# Reshaping a nanobody against a DUF1330 protein

The surface this nanobody covers runs from a helix, across neighbouring loops, to several strands. It mixes greasy side chains with acidic ones and exposed backbone, and belongs to a DUF1330 domain-containing protein from *Marinomonas mediterranea*.

Target sequence: MSVFAVVELTVTDPSWMEKYSENVTPMLLKCGGRYVTATETIDLIEGSDKPQLMGIVEFPSREKAKEFYNSDEYSPYRDARLKGAKCRYLLIDVENGES

Starting nanobody: QVQLVESGGGLVQAGGSLRLSCAASGFTGRISFMRWYRQAPGKEREWVAAIYVIDGTLYYADSVKGRFTISRDNAKNTVYLQMNSLKPEDTAVYYCNVLALTRSFLFPYYWGQGTQVTVSA

Folding the sequences together gives this model.
Amino acid sequence: MSVFAVVELTVTDPSWMEKYSENVTPMLLKCGGRYVTATETIDLIEGSDKPQLMGIVEFPSREKAKEFYNSDEYSPYRDARLKGAKCRYLLIDVENGES
Amino acid sequence: QVQLVESGGGLVQAGGSLRLSCAASGFTGRISFMRWYRQAPGKEREWVAAIYVIDGTLYYADSVKGRFTISRDNAKNTVYLQMNSLKPEDTAVYYCNVLALTRSFLFPYYWGQGTQVTVSA
Repeated sequence: MSVFAVVELTVTDPSWMEKYSENVTPMLLKCGGRYVTATETIDLIEGSDKPQLMGIVEFPSREKAKEFYNSDEYSPYRDARLKGAKCRYLLIDVENGES
Repeated sequence: QVQLVESGGGLVQAGGSLRLSCAASGFTGRISFMRWYRQAPGKEREWVAAIYVIDGTLYYADSVKGRFTISRDNAKNTVYLQMNSLKPEDTAVYYCNVLALTRSFLFPYYWGQGTQVTVSA
């Protein structure tokens, strides 16, 4: 069963973003991840705290998603992101459609 | 072709002011952030200020808060840096930088050639 990492991001300090984008994609790919979408066009229909950016990444399993997130090589980039952005990071189960 | 052209640098005495500009052209996607960086001799390039294009949110490094102001002309894709109360430690090459978001959550970025700012004691 694949999972989606659903990420909400509001930047408080943008200085981390270049190095993050240069270095993180190969780490994510090693764990079988793939980008599903990313957008800055977000309408808040209900609730509060609209994020600036949202992204969705698919992983083949929860284990692979957690392997990426907790990896030593990702850690400095994850920590820089957490210092420079307000984030919500969720893993949700995804099943292929059934009739 | 993506092009970033900075201007407005020069020599100024401490306490003085300069206004930098950066004109961005040739972008086919949406620009997310327009930013200023600087690099002093023998030092790493450091971030100075940014504007988030979508909603106009402004960001400043602590070292320049209250002295520098970033602004943007939406019609011309031009970003400005008003630098007041300049100090000798502000001496650096100042670079314009543009960051875009892609559908793959990638942030391709582009740099200008830089403009020299020299602040004499």

All structures and binding effects here come from a computer model, with nothing measured in the lab. Residues are numbered sequentially along each chain, rather than by an antibody scheme. Every substitution is in the nanobody, and each mutant is built from, and compared with, the best design so far.

## 1. Tyr52Arg

Tyr52Arg, in CDR2, is predicted to strengthen binding. Tyrosine hydrogen-bonds to the target's Glu40 and to the backbone of its Gln52. Arginine keeps the backbone bond and meets Glu40 with a salt bridge, a charge pairing that probably explains the gain. This becomes the best design so far.

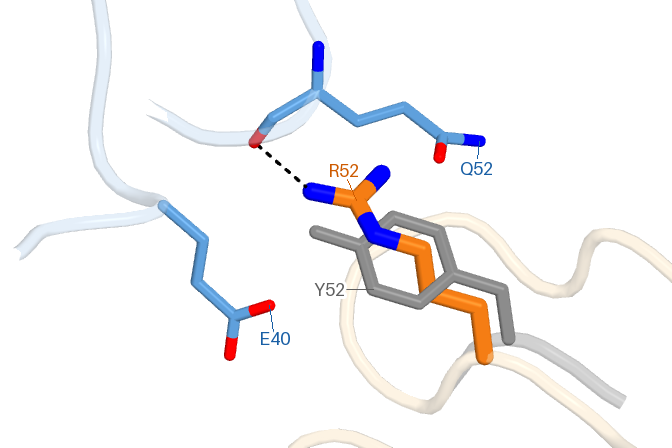
Tyr52Arg beside the target's Glu40 and Gln52, with the old side chain in gray, the new one in orange and target residues in blue. Throughout, dashed lines are the polar contacts of just the one model drawn; some don't hold up in repeat predictions, and the text doesn't count them.

## 2. Arg52His

With Arg52His, the nanobody is less likely to bind, by the model. Histidine hydrogen-bonds to the target's Glu40 and Gln52, but it is shorter and mostly uncharged, and the salt bridge disappears. Arginine stays.

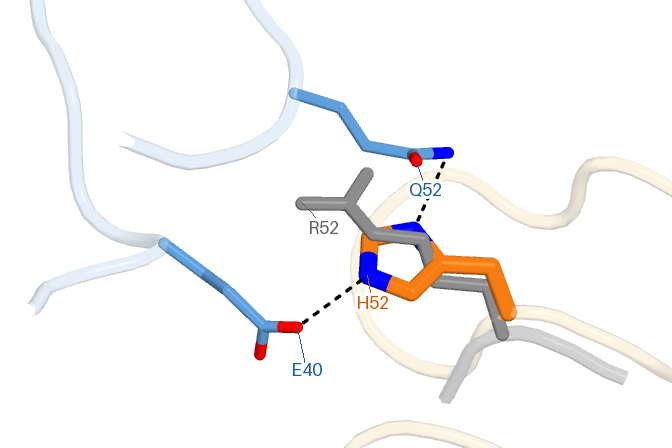
Arg52His with the target's Glu40 and Gln52.

## 3. Leu101Ala

In CDR3, Leu101Ala is expected to reduce affinity. Leucine lies against the target's Ala38, Thr39, Glu40 and Leu53, whereas alanine only grazes Glu40. The lost packing is the likely cost, and leucine is retained.

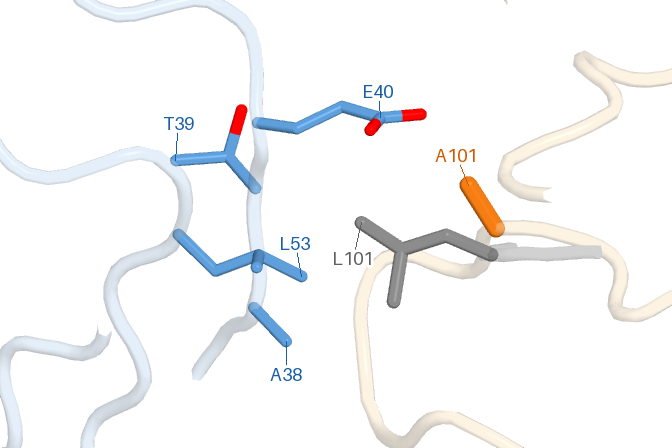
Leu101Ala near the target's Ala38, Thr39, Glu40 and Leu53.

## 4. Arg52Lys

Arg52Lys weakens predicted binding and is set aside. Lysine rests against the target's Glu40 and Gln52 but forms neither the salt bridge nor the backbone hydrogen bond. Positive charge alone seems insufficient: arginine's broad, flat tip can reach several partners at once.

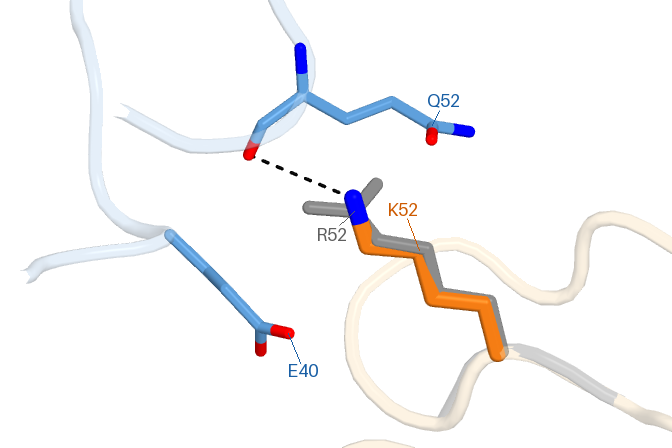
Arg52Lys alongside the target's Glu40 and Gln52.

## 5. Ile54Leu

Ile54Leu, in CDR2, leaves expected affinity about the same. These similarly sized hydrophobic residues each lean on the target's Glu40, so the position of the branch appears unimportant. The design keeps isoleucine.

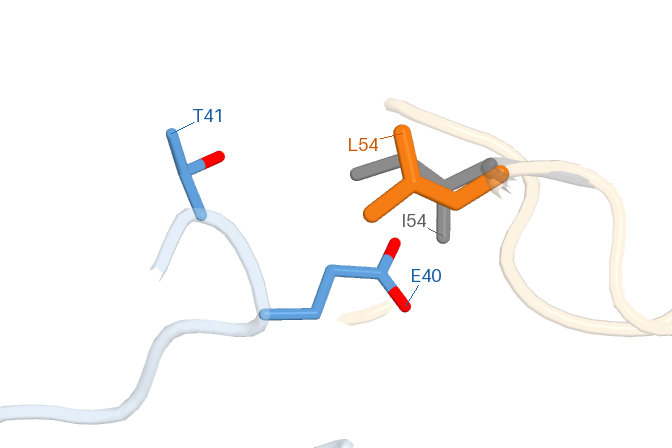
Ile54Leu next to the target's Glu40 and Thr41.

## 6. Leu101Lys

The Leu101Lys mutant is about as likely to bind as the best design so far, by the model. Lysine gives up leucine's packing but hydrogen-bonds to the backbone of the target's Ala38, and some packing appears elsewhere. That may supply the compensation alanine lacks. Leucine stays.

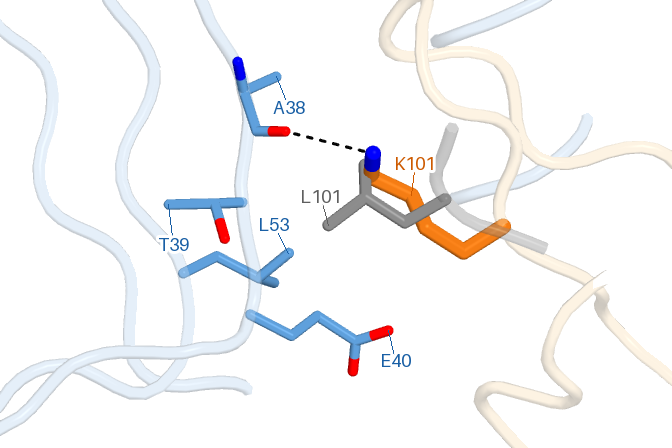
Leu101Lys with the target's Ala38, Thr39, Glu40 and Leu53.

## 7. Tyr59Ser

Tyr59Ser, in CDR2, is predicted to weaken binding sharply. Tyrosine covers the target's Val11, Thr12 and Pro14, and hydrogen-bonds to its Val11 backbone and Gln52. Serine also has a hydroxyl, but is evidently too short to do this work, merely brushing Thr12 and Pro14. The mutant is dropped.

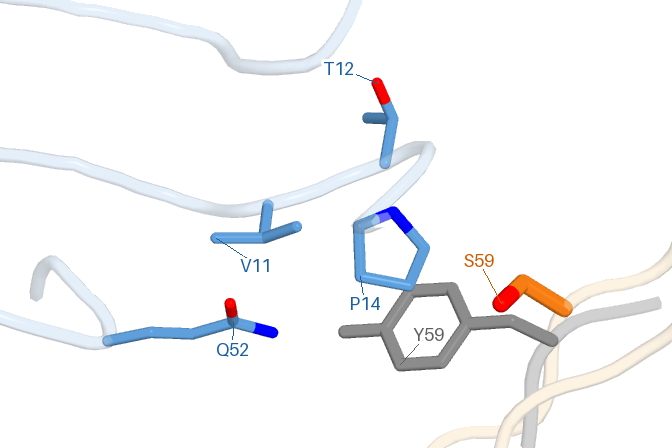
Tyr59Ser by the target's Val11, Thr12, Pro14 and Gln52.

## 8. Phe105Gly and Tyr109His

Together in CDR3, Phe105Gly and Tyr109His make little difference to predicted binding. Glycine loses most of phenylalanine's contact with the target's Tyr35 and Ala38. Histidine preserves tyrosine's packing against the target's Glu18 and Glu22, along with the hydrogen bond to Glu22. Neither substitution is adopted.

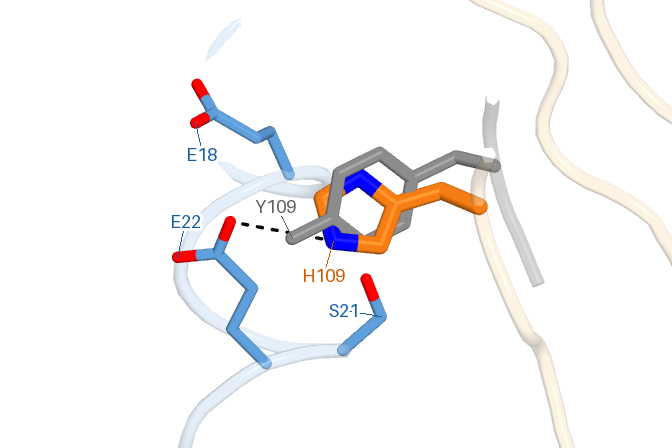
Tyr109His facing the target's Glu18, Ser21 and Glu22.

## 9. Ile31Thr

Expected affinity holds steady with Ile31Thr, in CDR1. Old and new side chains alike hardly reach the target's Glu40, so the added polarity probably has little to act on. Isoleucine remains.

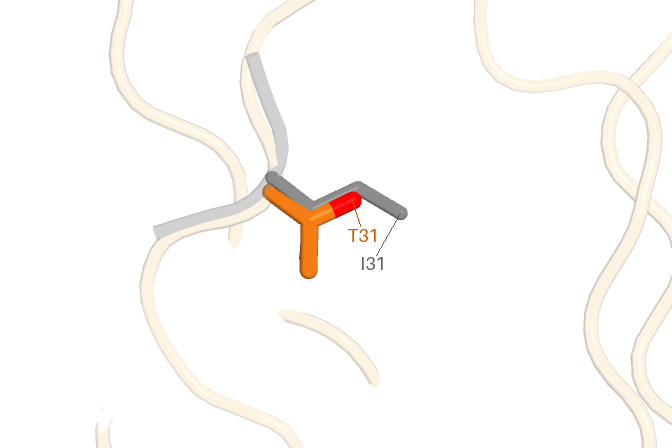
Ile31Thr, with no target residue close enough to be drawn.

## 10. Arg52Asn

Arg52Asn is expected to reduce affinity. The short, neutral asparagine hydrogen-bonds to the target's Glu40 but loses the salt bridge and its hold on the target's Gln52. The nanobody's Asp55 picks up a hydrogen bond to Gln52, apparently too little to compensate. Arginine is kept.

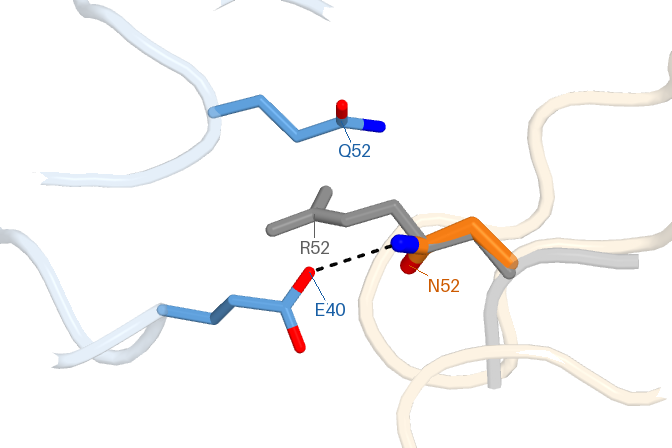
Arg52Asn near the target's Glu40 and Gln52.

## 11. Phe105Met

By the model, Phe105Met makes binding neither more nor less likely. Methionine only skims the target's Tyr35, while the nanobody's Trp111 gains a hydrogen bond to the target's Glu18. As in mutant 8, the phenyl ring looks dispensable, though it stays in the design.

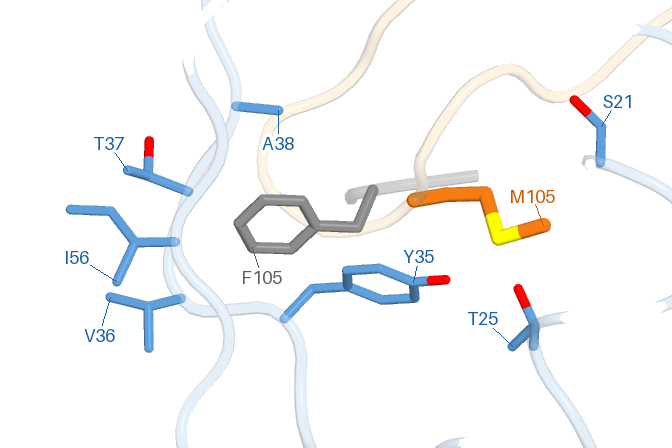
Phe105Met among the target's Ser21, Thr25, Tyr35, Val36, Thr37, Ala38 and Ile56.

## 12. Arg52Val, Leu101Pro and Thr102Gly

Combining Arg52Val, Leu101Pro and Thr102Gly makes the nanobody far less likely to bind, by the model. It cannot be placed reliably on the target, so the new contacts are unknown. Valine cannot form arginine's salt bridge, and proline and glycine could reshape CDR3, but the blame cannot be divided. All three are discarded.

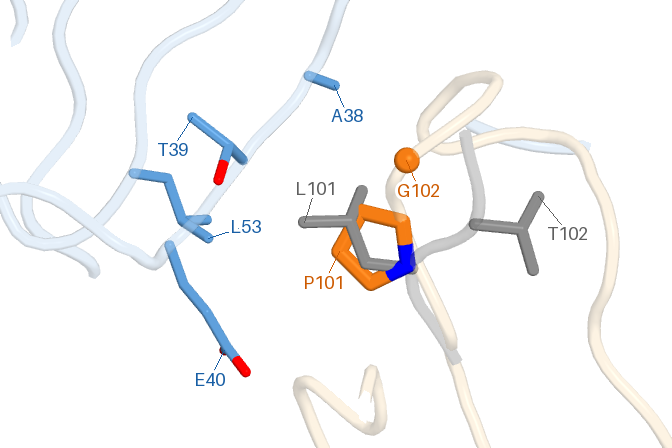
Leu101Pro and Thr102Gly with the target's Ala38, Thr39, Glu40 and Leu53.

## 13. Tyr109His

On its own, Tyr109His leaves predicted binding essentially unchanged. Either ring can sit against the target's Glu18 and Glu22 and hydrogen-bond to the latter. This suggests that histidine is not masking a large cost of Phe105Gly in mutant 8. Tyrosine stays.

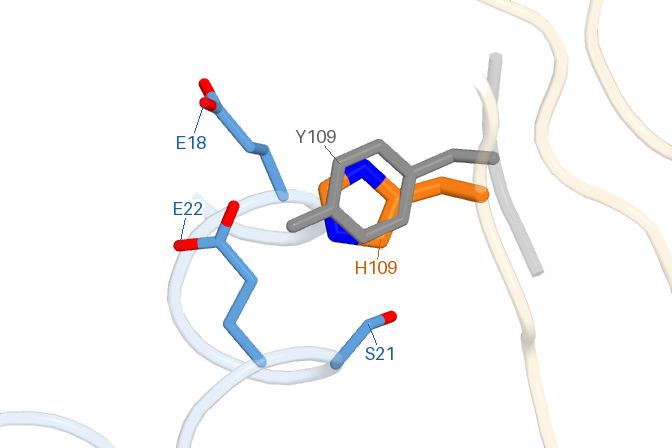
Tyr109His beside the target's Glu18, Ser21 and Glu22.

## 14. Ser104Glu, Phe105Gly and Leu106Gln

The CDR3 trio Ser104Glu, Phe105Gly and Leu106Gln is expected to enhance affinity. Ser104 and Leu106 have no consistent partners in the best design so far. In the mutant, Gln106 packs against the target's Thr25 and hydrogen-bonds to it, while Glu104 and Gly105 make only glancing contact, including with the target's Tyr35.

The new bond is a plausible contributor, and glycine may help the loop settle, but no substitution can be credited individually. All three are carried forward.

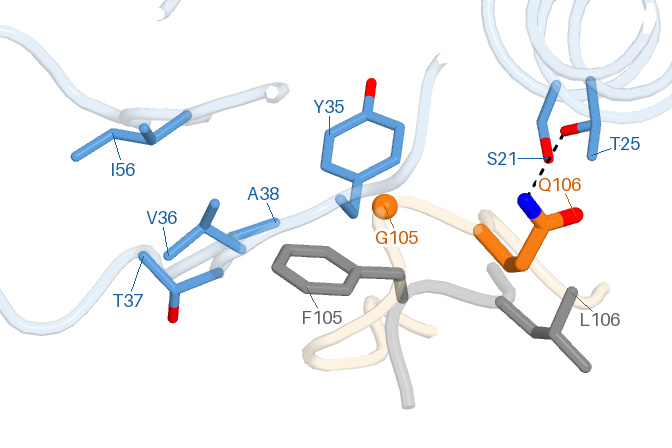
Phe105Gly and Leu106Gln near the target's Ser21, Thr25, Tyr35, Val36, Thr37, Ala38 and Ile56.

## 15. Tyr59Trp

Tyr59Trp is predicted to weaken binding greatly. Tryptophan still covers the target's Val11 and Pro14, but its backbone hydrogen bond goes to Thr12 instead of Val11, and the bond to the target's Gln52 is gone.

The nanobody's Arg35 also loses its salt bridge to the target's Glu18 and its bond to the Pro14 backbone, while the nanobody's Phe33 slips off Pro14. In this design, the larger ring may push the interface out of register. Tyrosine is retained.

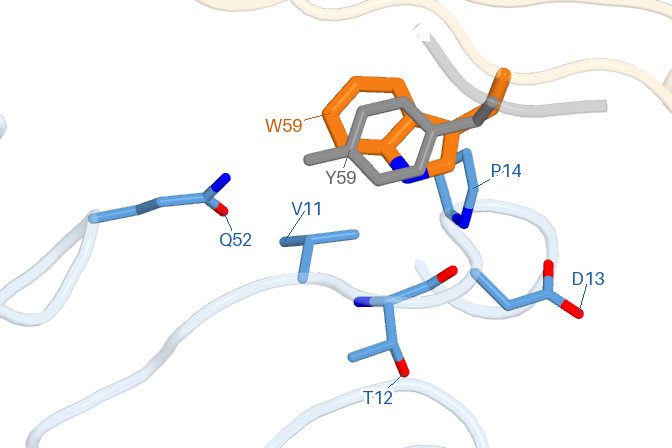
Tyr59Trp against the target's Val11, Thr12, Asp13, Pro14 and Gln52.

## 16. Ala100Gln

With Ala100Gln in CDR3, binding becomes more likely, by the model. Neither residue touches the target consistently, so the contacts do not explain the gain. An effect on loop shape is one possibility. Gln100 joins the best design so far.

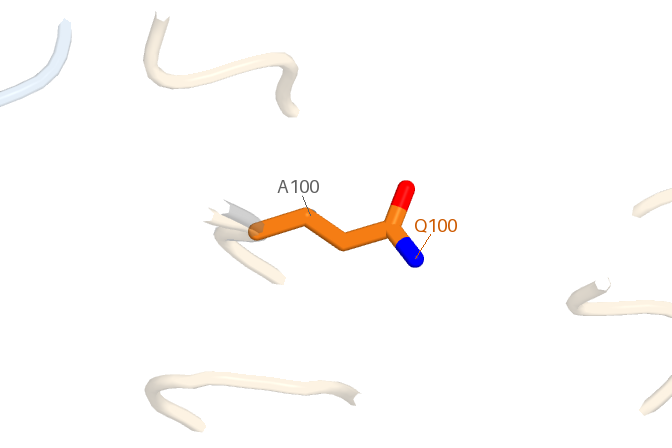
Ala100Gln, with no target residue near enough to be shown.

## 17. Arg103Glu

Arg103Glu reverses a charge in CDR3 with no real change in expected affinity. This position hydrogen-bonds to the target's Ala38 backbone to backbone, which either residue can do. Arginine stays.

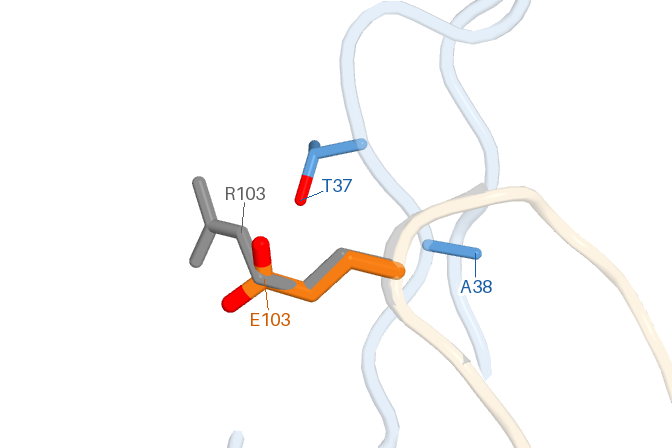
Arg103Glu next to the target's Thr37 and Ala38.

## 18. Tyr59Trp and Tyr109Glu

Paired, Tyr59Trp and Tyr109Glu are predicted to strengthen binding, and both are kept. Tryptophan again lacks the bond to the target's Gln52, but now preserves the Val11 backbone bond and the packing on Val11, Thr12 and Pro14. The nanobody's Arg35 holds on to its partners, and its Ala50 gains contact with the target's Pro14.

Glu109 is harder to explain. It gives up the hydrogen bond to the target's Glu22 and sits against the like-charged Glu18, which also loses its bond to the nanobody's Tyr37. Tyr109Glu is never tested alone, and Gln100 has arrived since mutant 15, so it is unclear what allows tryptophan to fit.

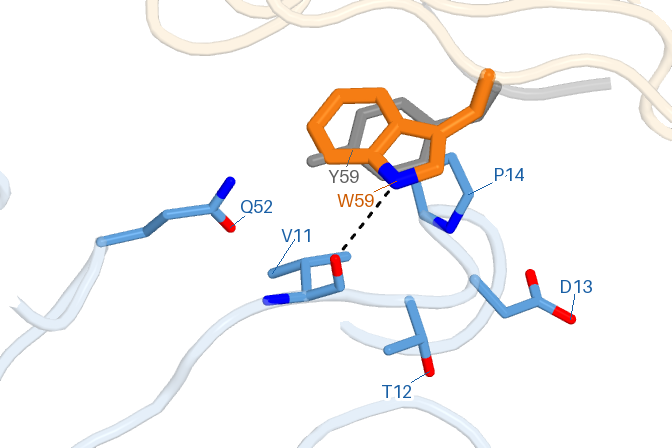
Tyr59Trp with the target's Val11, Thr12, Asp13, Pro14 and Gln52.

## What this target wants from a binder

Mutant 18 is the best design overall, with a confidently modelled interface and far stronger predicted binding than the start. It carries Tyr52Arg, Tyr59Trp, Ala100Gln, Ser104Glu, Phe105Gly, Leu106Gln and Tyr109Glu.

Final nanobody: QVQLVESGGGLVQAGGSLRLSCAASGFTGRISFMRWYRQAPGKEREWVAAIRVIDGTLWYADSVKGRFTISRDNAKNTVYLQMNSLKPEDTAVYYCNVLQLTREGQFPEYWGQGTQVTVSA

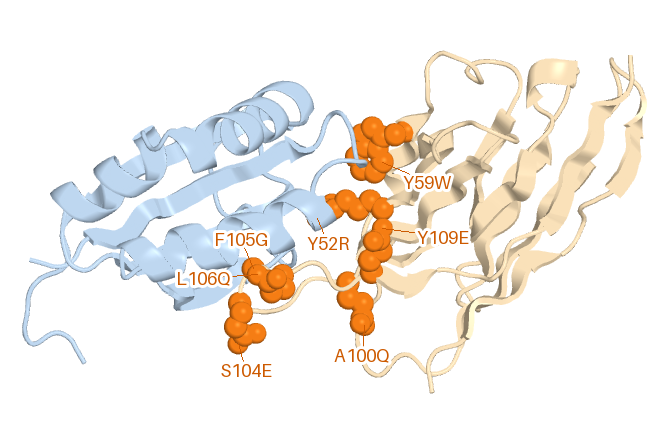
The whole final complex, with the target in pale blue, the nanobody in pale orange and side chains that differ from the start as orange spheres.

The predictions favor arginine at nanobody position 52, bridging the target's Glu40 and the backbone of its Gln52. At position 59 they favor an aromatic ring that covers the target's Val11 to Pro14 loop and hydrogen-bonds to the Val11 backbone. Tyrosine does this, while tryptophan does so only in the design that also has Gln100 and Glu109. The nanobody's Arg35, never substituted, also looks worth preserving for its salt bridge to the target's Glu18.

In CDR3, position 101 appears to need a side chain long enough to engage the target around Ala38, whether by leucine's packing or lysine's hydrogen bond. The model also favors Gln100, and the Glu104, Gly105 and Gln106 group that reaches the target's Thr25. Nanobody positions 31, 54, 103 and 105 tolerate the substitutions tried.

The predictions argue against tyrosine, histidine, lysine or asparagine in place of Arg52, against shrinking position 59 or 101, and against combining Val52 with Pro101 and Gly102. They also caution against moving Trp59 into another design without checking that the neighbouring contacts survive.